Antibody Fv variants against SpoVG

Our target is the putative septation protein SpoVG from Exiguobacterium sibiricum.

Target sequence, whose residues carry no prefix: MNVTDVKIRRVVAEGRMKALASITLDHEFVVHDLRVIEGNSGLFVAMPSKRTQEGIFRDVAHPINALMRKKVEDSVLEAYAIREENGEASELELAALEATDPS

Starting Fv, with heavy (H:) and light (L:) chains each numbered sequentially: VH: QVQLVQSGAEVKKPGASVKVSCKASGYTDDFEYMHWVRQAPGQGLEWMGRILPKFGTPKYAPRLQDRVTMTRDTSTSTVYMELSSLRSEDTAVYYCARPGGKRERGDDRIMYWGQGTTVTVSS VL: DVVMTQSPLSLPVTLGQPASISCKSSQSLLDDSGNNILNWFQQRPGQSPRRLIYKASNRASGVPDRFSGSGSGTDFTLKISRVEAEDVGVYYCMQMDIFPDTFGQGTRLEIK

Backbone model:
């Protein structure tokens, strides 16, 4: 299973959460609400989650093995890095994504 | 396993600059910080700052921010720390250090340290 | 800056006896996830530091089980259940929760 597309949906200037992203798997399945997080050791990717009745967060979708988790994380972080490296292009890309997203 | 190899010892005069390199080998993740820490003779450890190698974006300890510059070369997996306007109190062993993996996974976390670079500032 | 205060600064210990080192922070180190981002390092004479404990209580790989960490918020403790000759060195706590990262002053452990 491969990550075949990554879209950085939003970049956040302040705080530990740096970006929202979506991934496409094998050209056929999209997962939304992945988050690029600045942790104490560096950047990592949090899977989409929801709060349970017990008040803890549980992933709605997640990789089930280390190889797939690495593929997802590397793909999203690389897309984020490209976005940040091309600051003006990233702003134009964000605007275009918002214009084309029917949400 | 990661190894961090630093450049050799340096002797400098007050007012000069020094640039110390730290080359990573083995498994590396450019989205993990590289830290710089120094230790003056007989003193404790002082955090100088960190850089995120993928972006080359540093954050510096406020006491040093006017004199320290951290950079990287992604093609050689090397980070650099440059300290300008050297004073005798900058005599220290300078270490690079990096975290041993990402916190979310619960993996065994081993922080790697370079061997240290002695910088002597003397008239 | 968060001030990390270690006690004692000098700790002579008899071989085989327990040792305990206190580290107190000037601010709570609990993050939003309930983790204490507090590390302990050991520096043997003439060597680079090595990490012993991360997140206040988790032992790093290759660290003997005689080392343990505990505490939360502002008060943290490193314990060595039975001191061995190889444990001689300086021990530092470090917080990485609140910018800038800061170290304690160090505790020198020696065999008496």
């Amino acid at each position: 299973m491969n990550v075949t597309d990554v879209k950085i949906r939003r970049v956040v200037a302040e705080g530990r959460m740096k970006a929202l992203a979506s991934i496409t798997l094998d050209h056929e399945f999209v997962v939304h609400d992945l988050r690029v997080i600045e942790g104490n050791s560096g950047l990592f990717v949090a899977m989409p989650s929801k709060r349970t009745q017990e008040g803890i967060f549980r992933d709605v979708a997640h990789p089930i093995n280390a190889l797939m988790r690495k593929k997802v994380e590397d793909s999203v972080l690389e897309a984020y890095a490209i976005r940040e490296e091309n600051g003006e292009a990233s702003e134009l890309e964000l605007a275009a994504l918002e214009a084309t997203d029917p949400s | 396993q990661v190894q961090l190899v630093q450049s050799g010892a340096e002797v400098k005069k007050p007012g000069a600059s020094v640039k110390v390199s730290c080359k990573a080998s083995g498994y590396t993740d450019d989205f993990e910080y590289m830290h710089w820490v120094r230790q003056a003779p007989g003193q404790g450890l002082e955090w100088m700052g960190r850089i995120l190698p993928k972006f080359g974006t540093p954050k510096y300890a406020p006491r040093l921010q006017d004199r320290v510059t951290m950079t990287r070369d992604t093609s050689t997996s090397t980070v650099y720390m440059e300290l300008s306007s050297l004073r005798s109190e900058d005599t220290a062993v300078y270490y690079c250090a990096r975290p041993g993996g990402k916190r979310e996974r619960g993996d065994d976390r081993i922080m790697y340290w370079g061997q240290g670079t002695t910088v002597t500032v003397s008239s | 800056d968060v001030v990390m205060t270690q006690s004692p600064l000098s700790l002579p210990v008899t071989l085989g006896q327990p040792a305990s080192i206190s580290c107190k922070s000037s601010q709570s180190l609990l993050d939003d996830s309930g983790n204490n981002i507090l590390n302990w390092f050991q520096q043997r004479p003439g060597q680079s530091p090595r990490r012993l404990i991360y997140k206040a209580s988790n032992r790093a790989s290759g660290v003997p089980d005689r080392f343990s960490g505990s505490g939360s918020g502002t008060d943290f403790t490193l314990k060595i259940s039975r001191v061995e000759a190889e444990d001689v060195g300086v021990y530092y706590c470090m917080q990485m929760d609140i910018f800038p990262d800061t170290f304690g002053q160090g505790t020198r452990l020696e065999i008496k």

Every structure and outcome here is predicted by a model, and none is measured in an experiment.

1. With H:K102R, the predicted association with the target seems to hold. In CDR-H3, the lysine makes a salt bridge with the target's E73, hydrogen-bonds to the backbone of L43 and rests against F44. Arginine keeps all three and adds packing against L43. One long, positive side chain apparently stands in for another, and the starting design remains the running best.

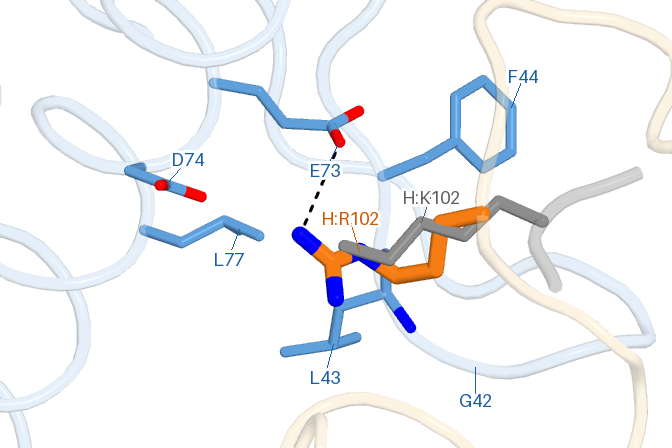
H:K102R near L43, F44 and E73, with the old side chain gray, the new one orange and target residues blue. Only one of the repeated predictions is pictured each time, with dashes for its possible hydrogen bonds; the text follows the consensus of the predictions, so the two can differ.

2. Against the running best, H:R109G is predicted to make a better binder. This CDR-H3 arginine has no lasting contact with the target, and glycine only grazes S41. The pose shifts, bringing H:R103 against L77 while H:K102 loses its bonds to L43 and E73. The contacts do not explain the gain, though removing a bulky side chain may let the loop settle differently. We carry H:R109G forward.

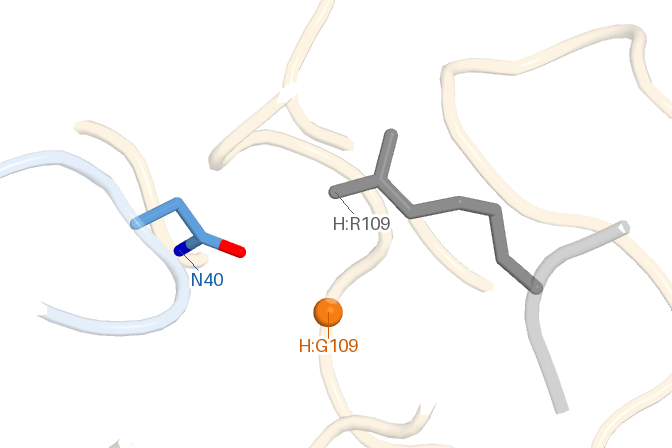
H:R109G near target N40, with the old binder laid onto the new pose.

3. The pair H:Y33F and L:M96Y likely ties with the running best on predicted binding. In CDR-H1, losing the tyrosine hydroxyl removes a hydrogen bond to E38, but the ring still lies against E38, N40, S41 and G42. In CDR-L3, methionine only brushes N40, whereas tyrosine packs against it and gains a backbone hydrogen bond. The pose shifts, gains and losses may cancel, and we keep neither mutation.

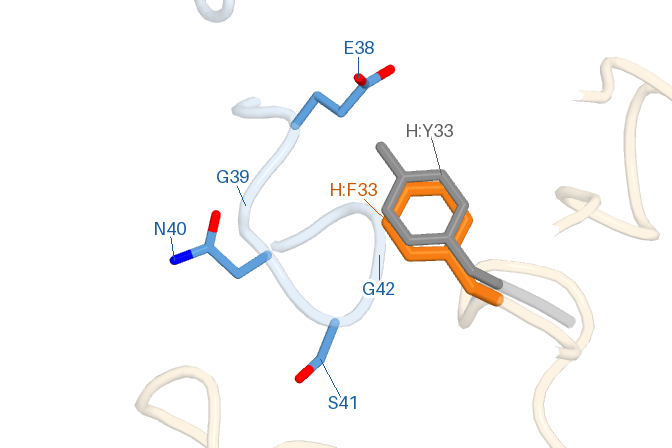
H:Y33F beside target residues E38 through G42.

4. As a variant of the running best, H:E32L with H:K102R is a stronger binder in the prediction. Leucine lies against S41 in CDR-H1, as glutamate does. H:K102 has no stable contact by now, but in a shifted pose arginine reaches L77 and takes over salt bridges to E73 and D74 from H:R103. Its broad, positive tip suits these neighbouring acids on the helix. Yet the same mutation ties in trial 1, so the gain could come from the leucine, the new setting or both. We carry both forward.

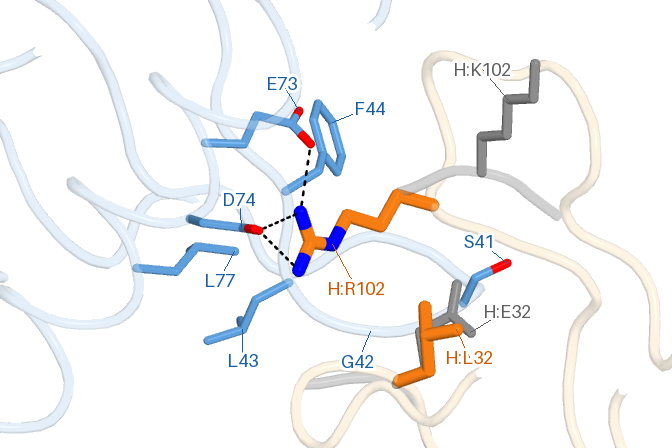
H:E32L and H:K102R with target S41, E73, D74 and L77.

5. For L:I37L, the predicted change in binding is negligible. Isoleucine in CDR-L1 sits against N40, while leucine makes only glancing contact. Elsewhere, H:R103 gains a salt bridge to E73 and H:E104 loses one to R69. Close packing at this light-chain position seems dispensable, and the running best stands.

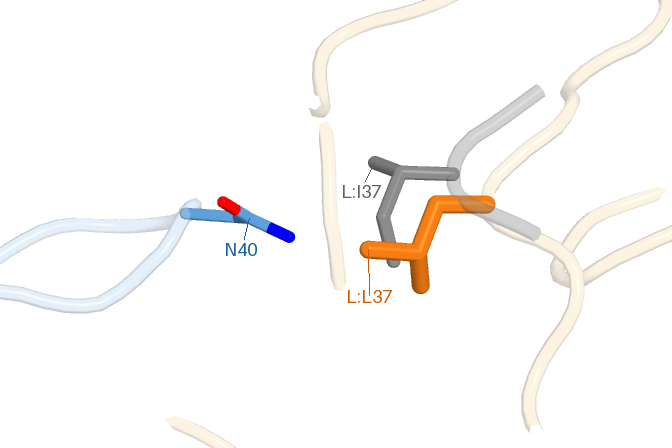
L:I37L beside target N40.

6. The variant with H:Y33F and H:K54V is modelled to bind slightly more strongly than the running best. Phenylalanine again gives up the hydrogen bond to E38 while keeping its packing and its backbone bond to S41. In CDR-H2, lysine bridges to E78 and leans on A81, whereas valine scarcely reaches A81. Both polar contacts thus seem expendable, perhaps because water competes for them, although their loss does not itself explain the small gain. Both mutations join the running best.

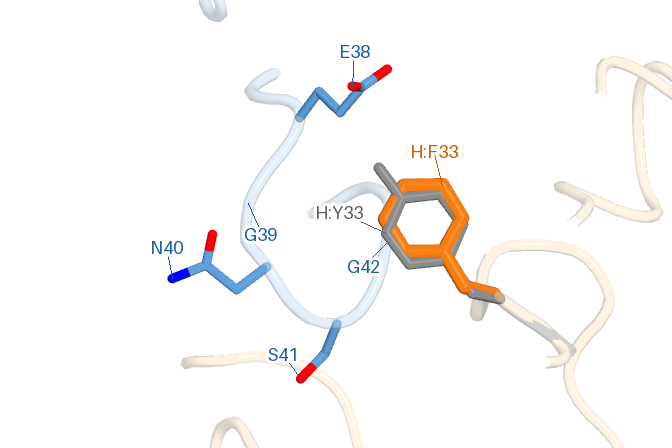
H:Y33F with target E38, N40, S41 and G42.

7. With H:F55V, the predicted association seems to deteriorate sharply. The CDR-H2 phenylalanine spans Y80, A81 and E84 on the target helix. Valine retains the last two but loses Y80, and H:F31 also comes away from A81. Both side chains are hydrophobic, so the size and flat face of the ring are probably what count here. We keep the phenylalanine.

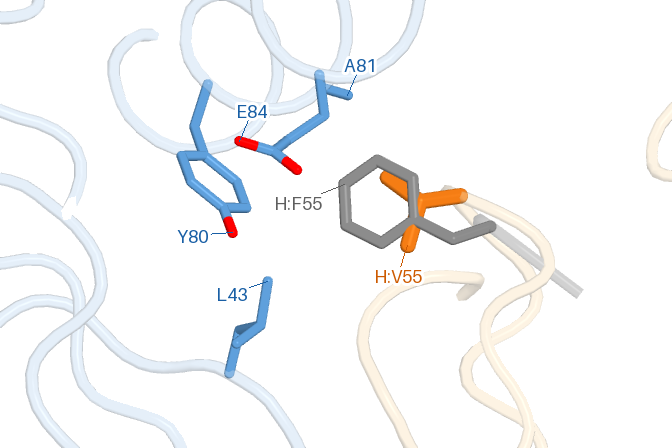
H:F55V with target L43, Y80, A81 and E84.

8. Against the running best, H:L32T with H:G101H is predicted to leave a poorer binder. Leucine packs against S41, while threonine only skims S41 and G42. In CDR-H3, histidine turns glycine's faint contact with S41 into a backbone hydrogen bond, but H:R102 leaves L77 and H:R103 leaves F44. The lost packing may outweigh the new bond, though we cannot assign the cost to either mutation. Neither is kept.

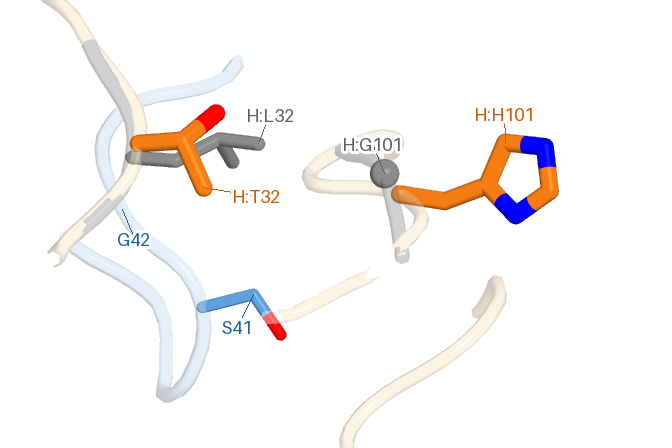
H:L32T and H:G101H beside target S41 and G42.

9. The pair H:L52Y and H:D108T likely loses to the running best on predicted binding, and by a wide margin. The CDR-H2 leucine contacts L43, and tyrosine extends this to G42 and E38, hydrogen-bonding to the latter. In CDR-H3, threonine packs against and hydrogen-bonds to S41, which aspartate hardly touches. These added contacts do not explain the loss. Crowding around the target loop is one possibility, and we drop both mutations.

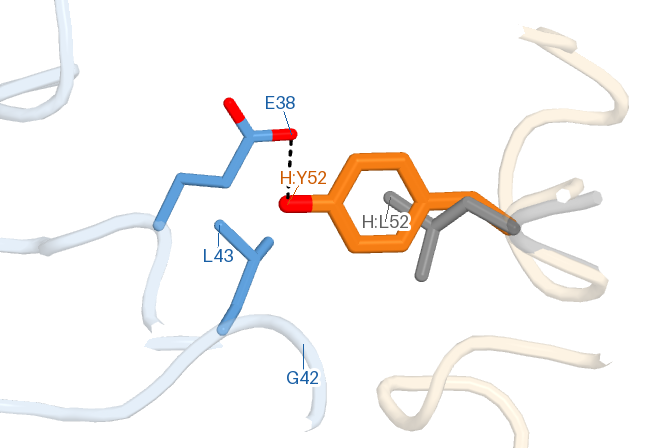
H:L52Y with target E38, G42 and L43.

10. As a variant of the running best, H:R102N with H:E104D is expected to be a weaker binder. Short, neutral asparagine loses the arginine's salt bridges to E73 and D74 and its packing against L77. Neither acid at H:104 holds a stable contact. H:R103 moves in on D74 and L77, apparently without making up the difference. Losing H:R102 is the likelier cause, although this pair does not isolate it, and the running best stays.

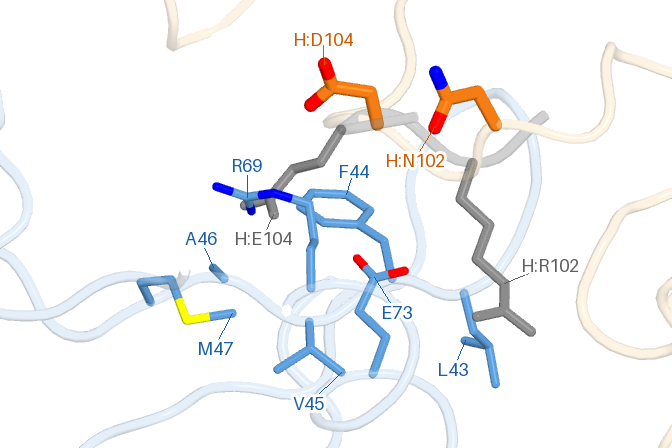
H:R102N and H:E104D near target L43, F44, R69 and E73.

11. For H:V54F with H:R103Y, the predicted change in binding is a large decrease. Phenylalanine settles onto A81, which valine only brushes. Tyrosine keeps the arginine's contact with F44, adds R69 and E73, and hydrogen-bonds to E73 and the V45 backbone. Look at the neighbours, though: H:F31 loses its packing against L43 and A81, and H:R102 loses L77. The new rings may gain their contacts by displacing more valuable ones. We keep neither.

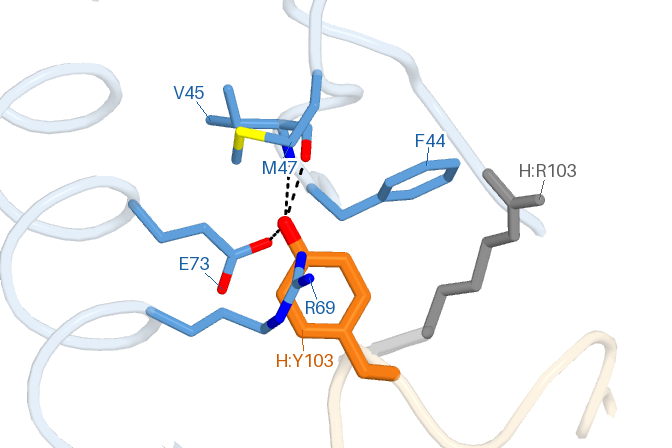
H:R103Y with target F44, V45, R69 and E73.

12. The variant with H:R103Q and H:D107T is computed to bind about as strongly as the running best. Glutamine stays against F44, like arginine, and adds a hydrogen bond to the N40 backbone. Further along CDR-H3, aspartate and threonine both merely graze S41. A positive charge at H:103 seems unnecessary, although a new salt bridge from L:D32 to R16 may compensate. The running best is unchanged.

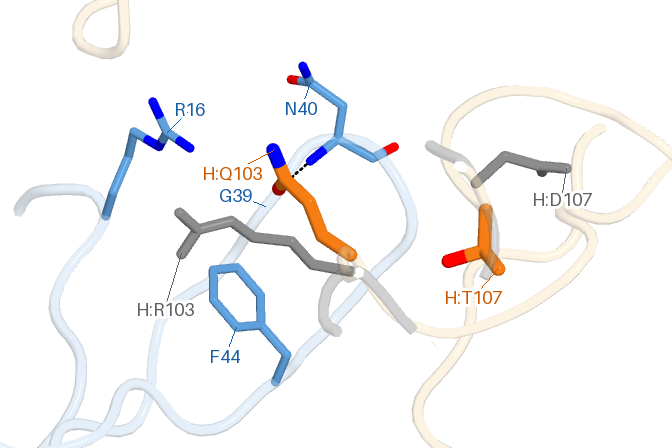
H:R103Q and H:D107T with target R16, G39, N40 and F44.

13. With H:R103F, the modelled association seems to deteriorate. Arginine lies against F44, but phenylalanine contacts R69 instead. H:R105 takes up F44 and comes close to R16, another positive charge. Since glutamine is tolerated in trial 12, a rigid ring rearranging the loop is a more plausible cause than the missing charge. We retain the arginine.

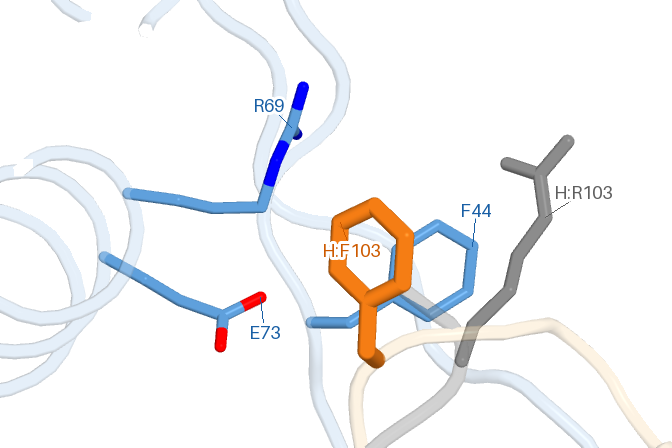
H:R103F with target F44, R69 and E73.

14. Against the running best, H:E104V is predicted to make a poorer binder. Glutamate has no persistent contact here, while valine packs against F44 and R69, so direct contacts leave the loss unexplained. An acid may suit the neighbourhood of positive R69, or branched valine may restrict the loop. The glutamate stays.

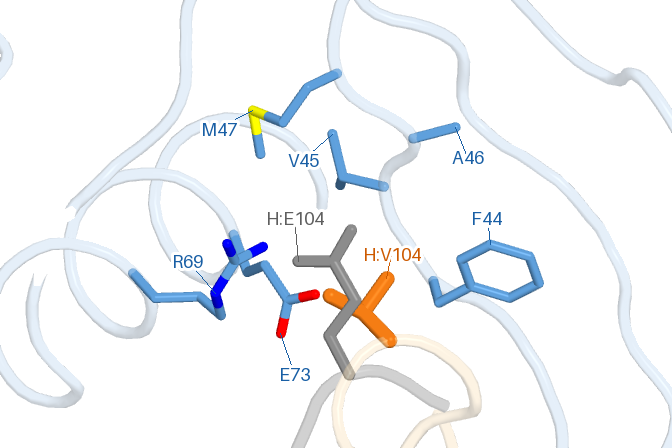
H:E104V near target F44, M47, R69 and E73.

15. L:D97T likely ties with the running best on predicted binding. This CDR-L3 aspartate has no settled contact, and threonine only just reaches N40. Meanwhile, H:R105 replaces H:R103 against F44. The position seems peripheral to the interface, and we do not carry the mutation forward.

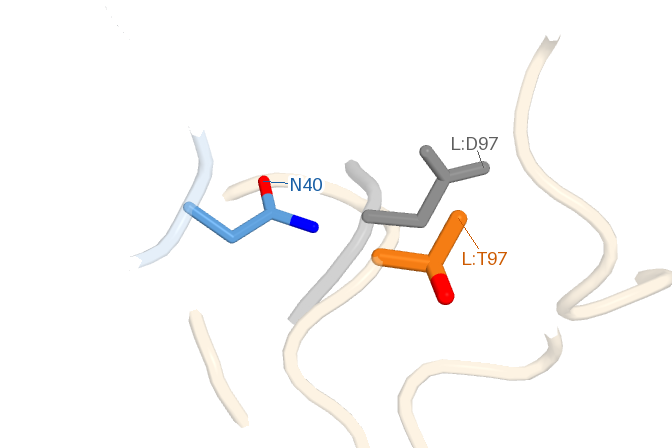
L:D97T near target N40.

16. As a variant of the running best, H:F31Y is predicted to be about equally effective. Either CDR-H1 ring packs against L43, L77 and A81, and the backbone hydrogen bond to L43 persists. Elsewhere, H:K59 gains a salt bridge to E38 and H:R102 slips off L77. The ring presumably does the work, with little to gain from a hydroxyl, and phenylalanine remains.

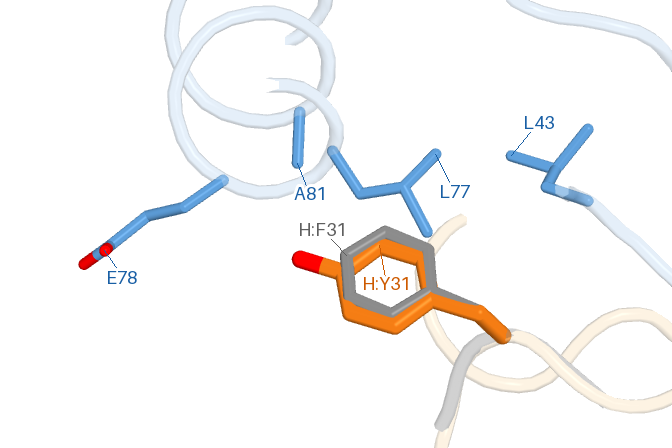
H:F31Y with target L43, L77, E78 and A81.

17. For H:R103A with H:E104D, the predicted change in binding is essentially none. Even alanine keeps the arginine's contact with F44. Aspartate, unlike the glutamate, also packs there, but sits near the like charge of E73, while L:D32 gains a salt bridge to R16. The tie suggests that H:103 can be small, and points again to H:R102N as the cost in trial 10. We keep neither mutation.

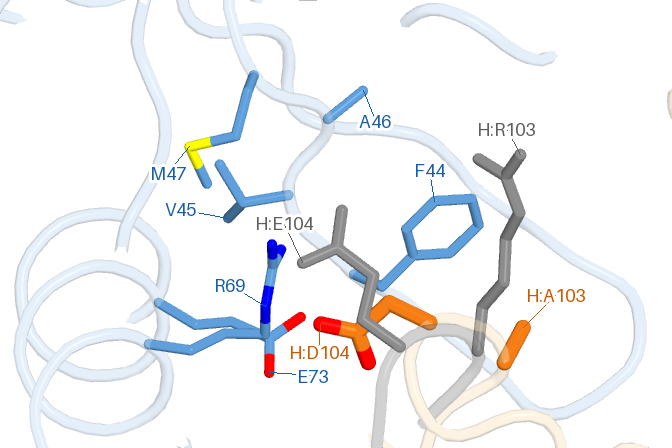
H:R103A and H:E104D near target F44, R69 and E73.

The best design overall comes from trial 6 and carries H:E32L, H:Y33F, H:K54V, H:K102R and H:R109G. It is predicted to bind far better than the start, and its interface is modelled with confidence.

Final sequence: VH: QVQLVQSGAEVKKPGASVKVSCKASGYTDDFLFMHWVRQAPGQGLEWMGRILPVFGTPKYAPRLQDRVTMTRDTSTSTVYMELSSLRSEDTAVYYCARPGGRRERGDDGIMYWGQGTTVTVSS VL: DVVMTQSPLSLPVTLGQPASISCKSSQSLLDDSGNNILNWFQQRPGQSPRRLIYKASNRASGVPDRFSGSGSGTDFTLKISRVEAEDVGVYYCMQMDIFPDTFGQGTRLEIK

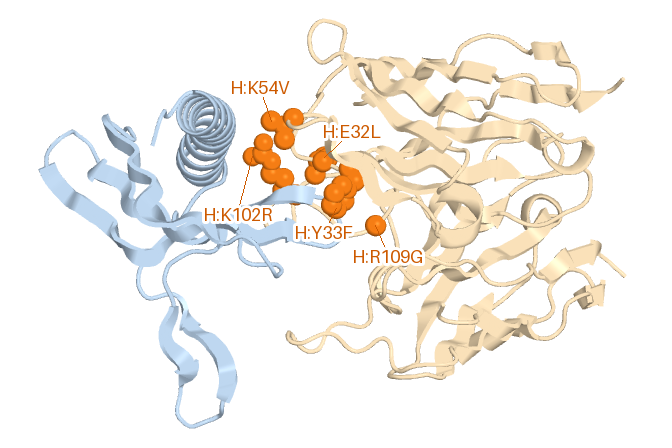
The whole final complex, with the target pale blue, the binder pale orange and side chains that differ from the start as orange spheres.

So what does this target want? The predictions favor heavy-chain rings against its helix and adjoining strand: phenylalanine or tyrosine at H:31 over L43, L77 and A81, and phenylalanine at H:55 reaching Y80. A third ring, at H:33, covers E38 and the N40 to G42 turn and needs no hydroxyl. Around it, the best design places H:L32 and H:P99 against S41, H:L52 against L43, and H:R50 in a salt bridge with E38.

In CDR-H3, the predictions favor arginine at H:102 facing E73 and D74, glycine at H:109, a small or flexible residue at H:103 and an acid at H:104. The light-chain mutations tried near N40 make little difference.

They disfavor valine at H:55 or H:104 and a ring at H:103. Rings at H:52 and H:54, threonine at H:32 or H:108, and histidine at H:101 are also suspect, though each appears only in a paired mutation. Extra contacts are an unreliable guide on this surface, where preserving the existing hydrophobic packing seems to matter more for predicted binding than adding hydrogen bonds.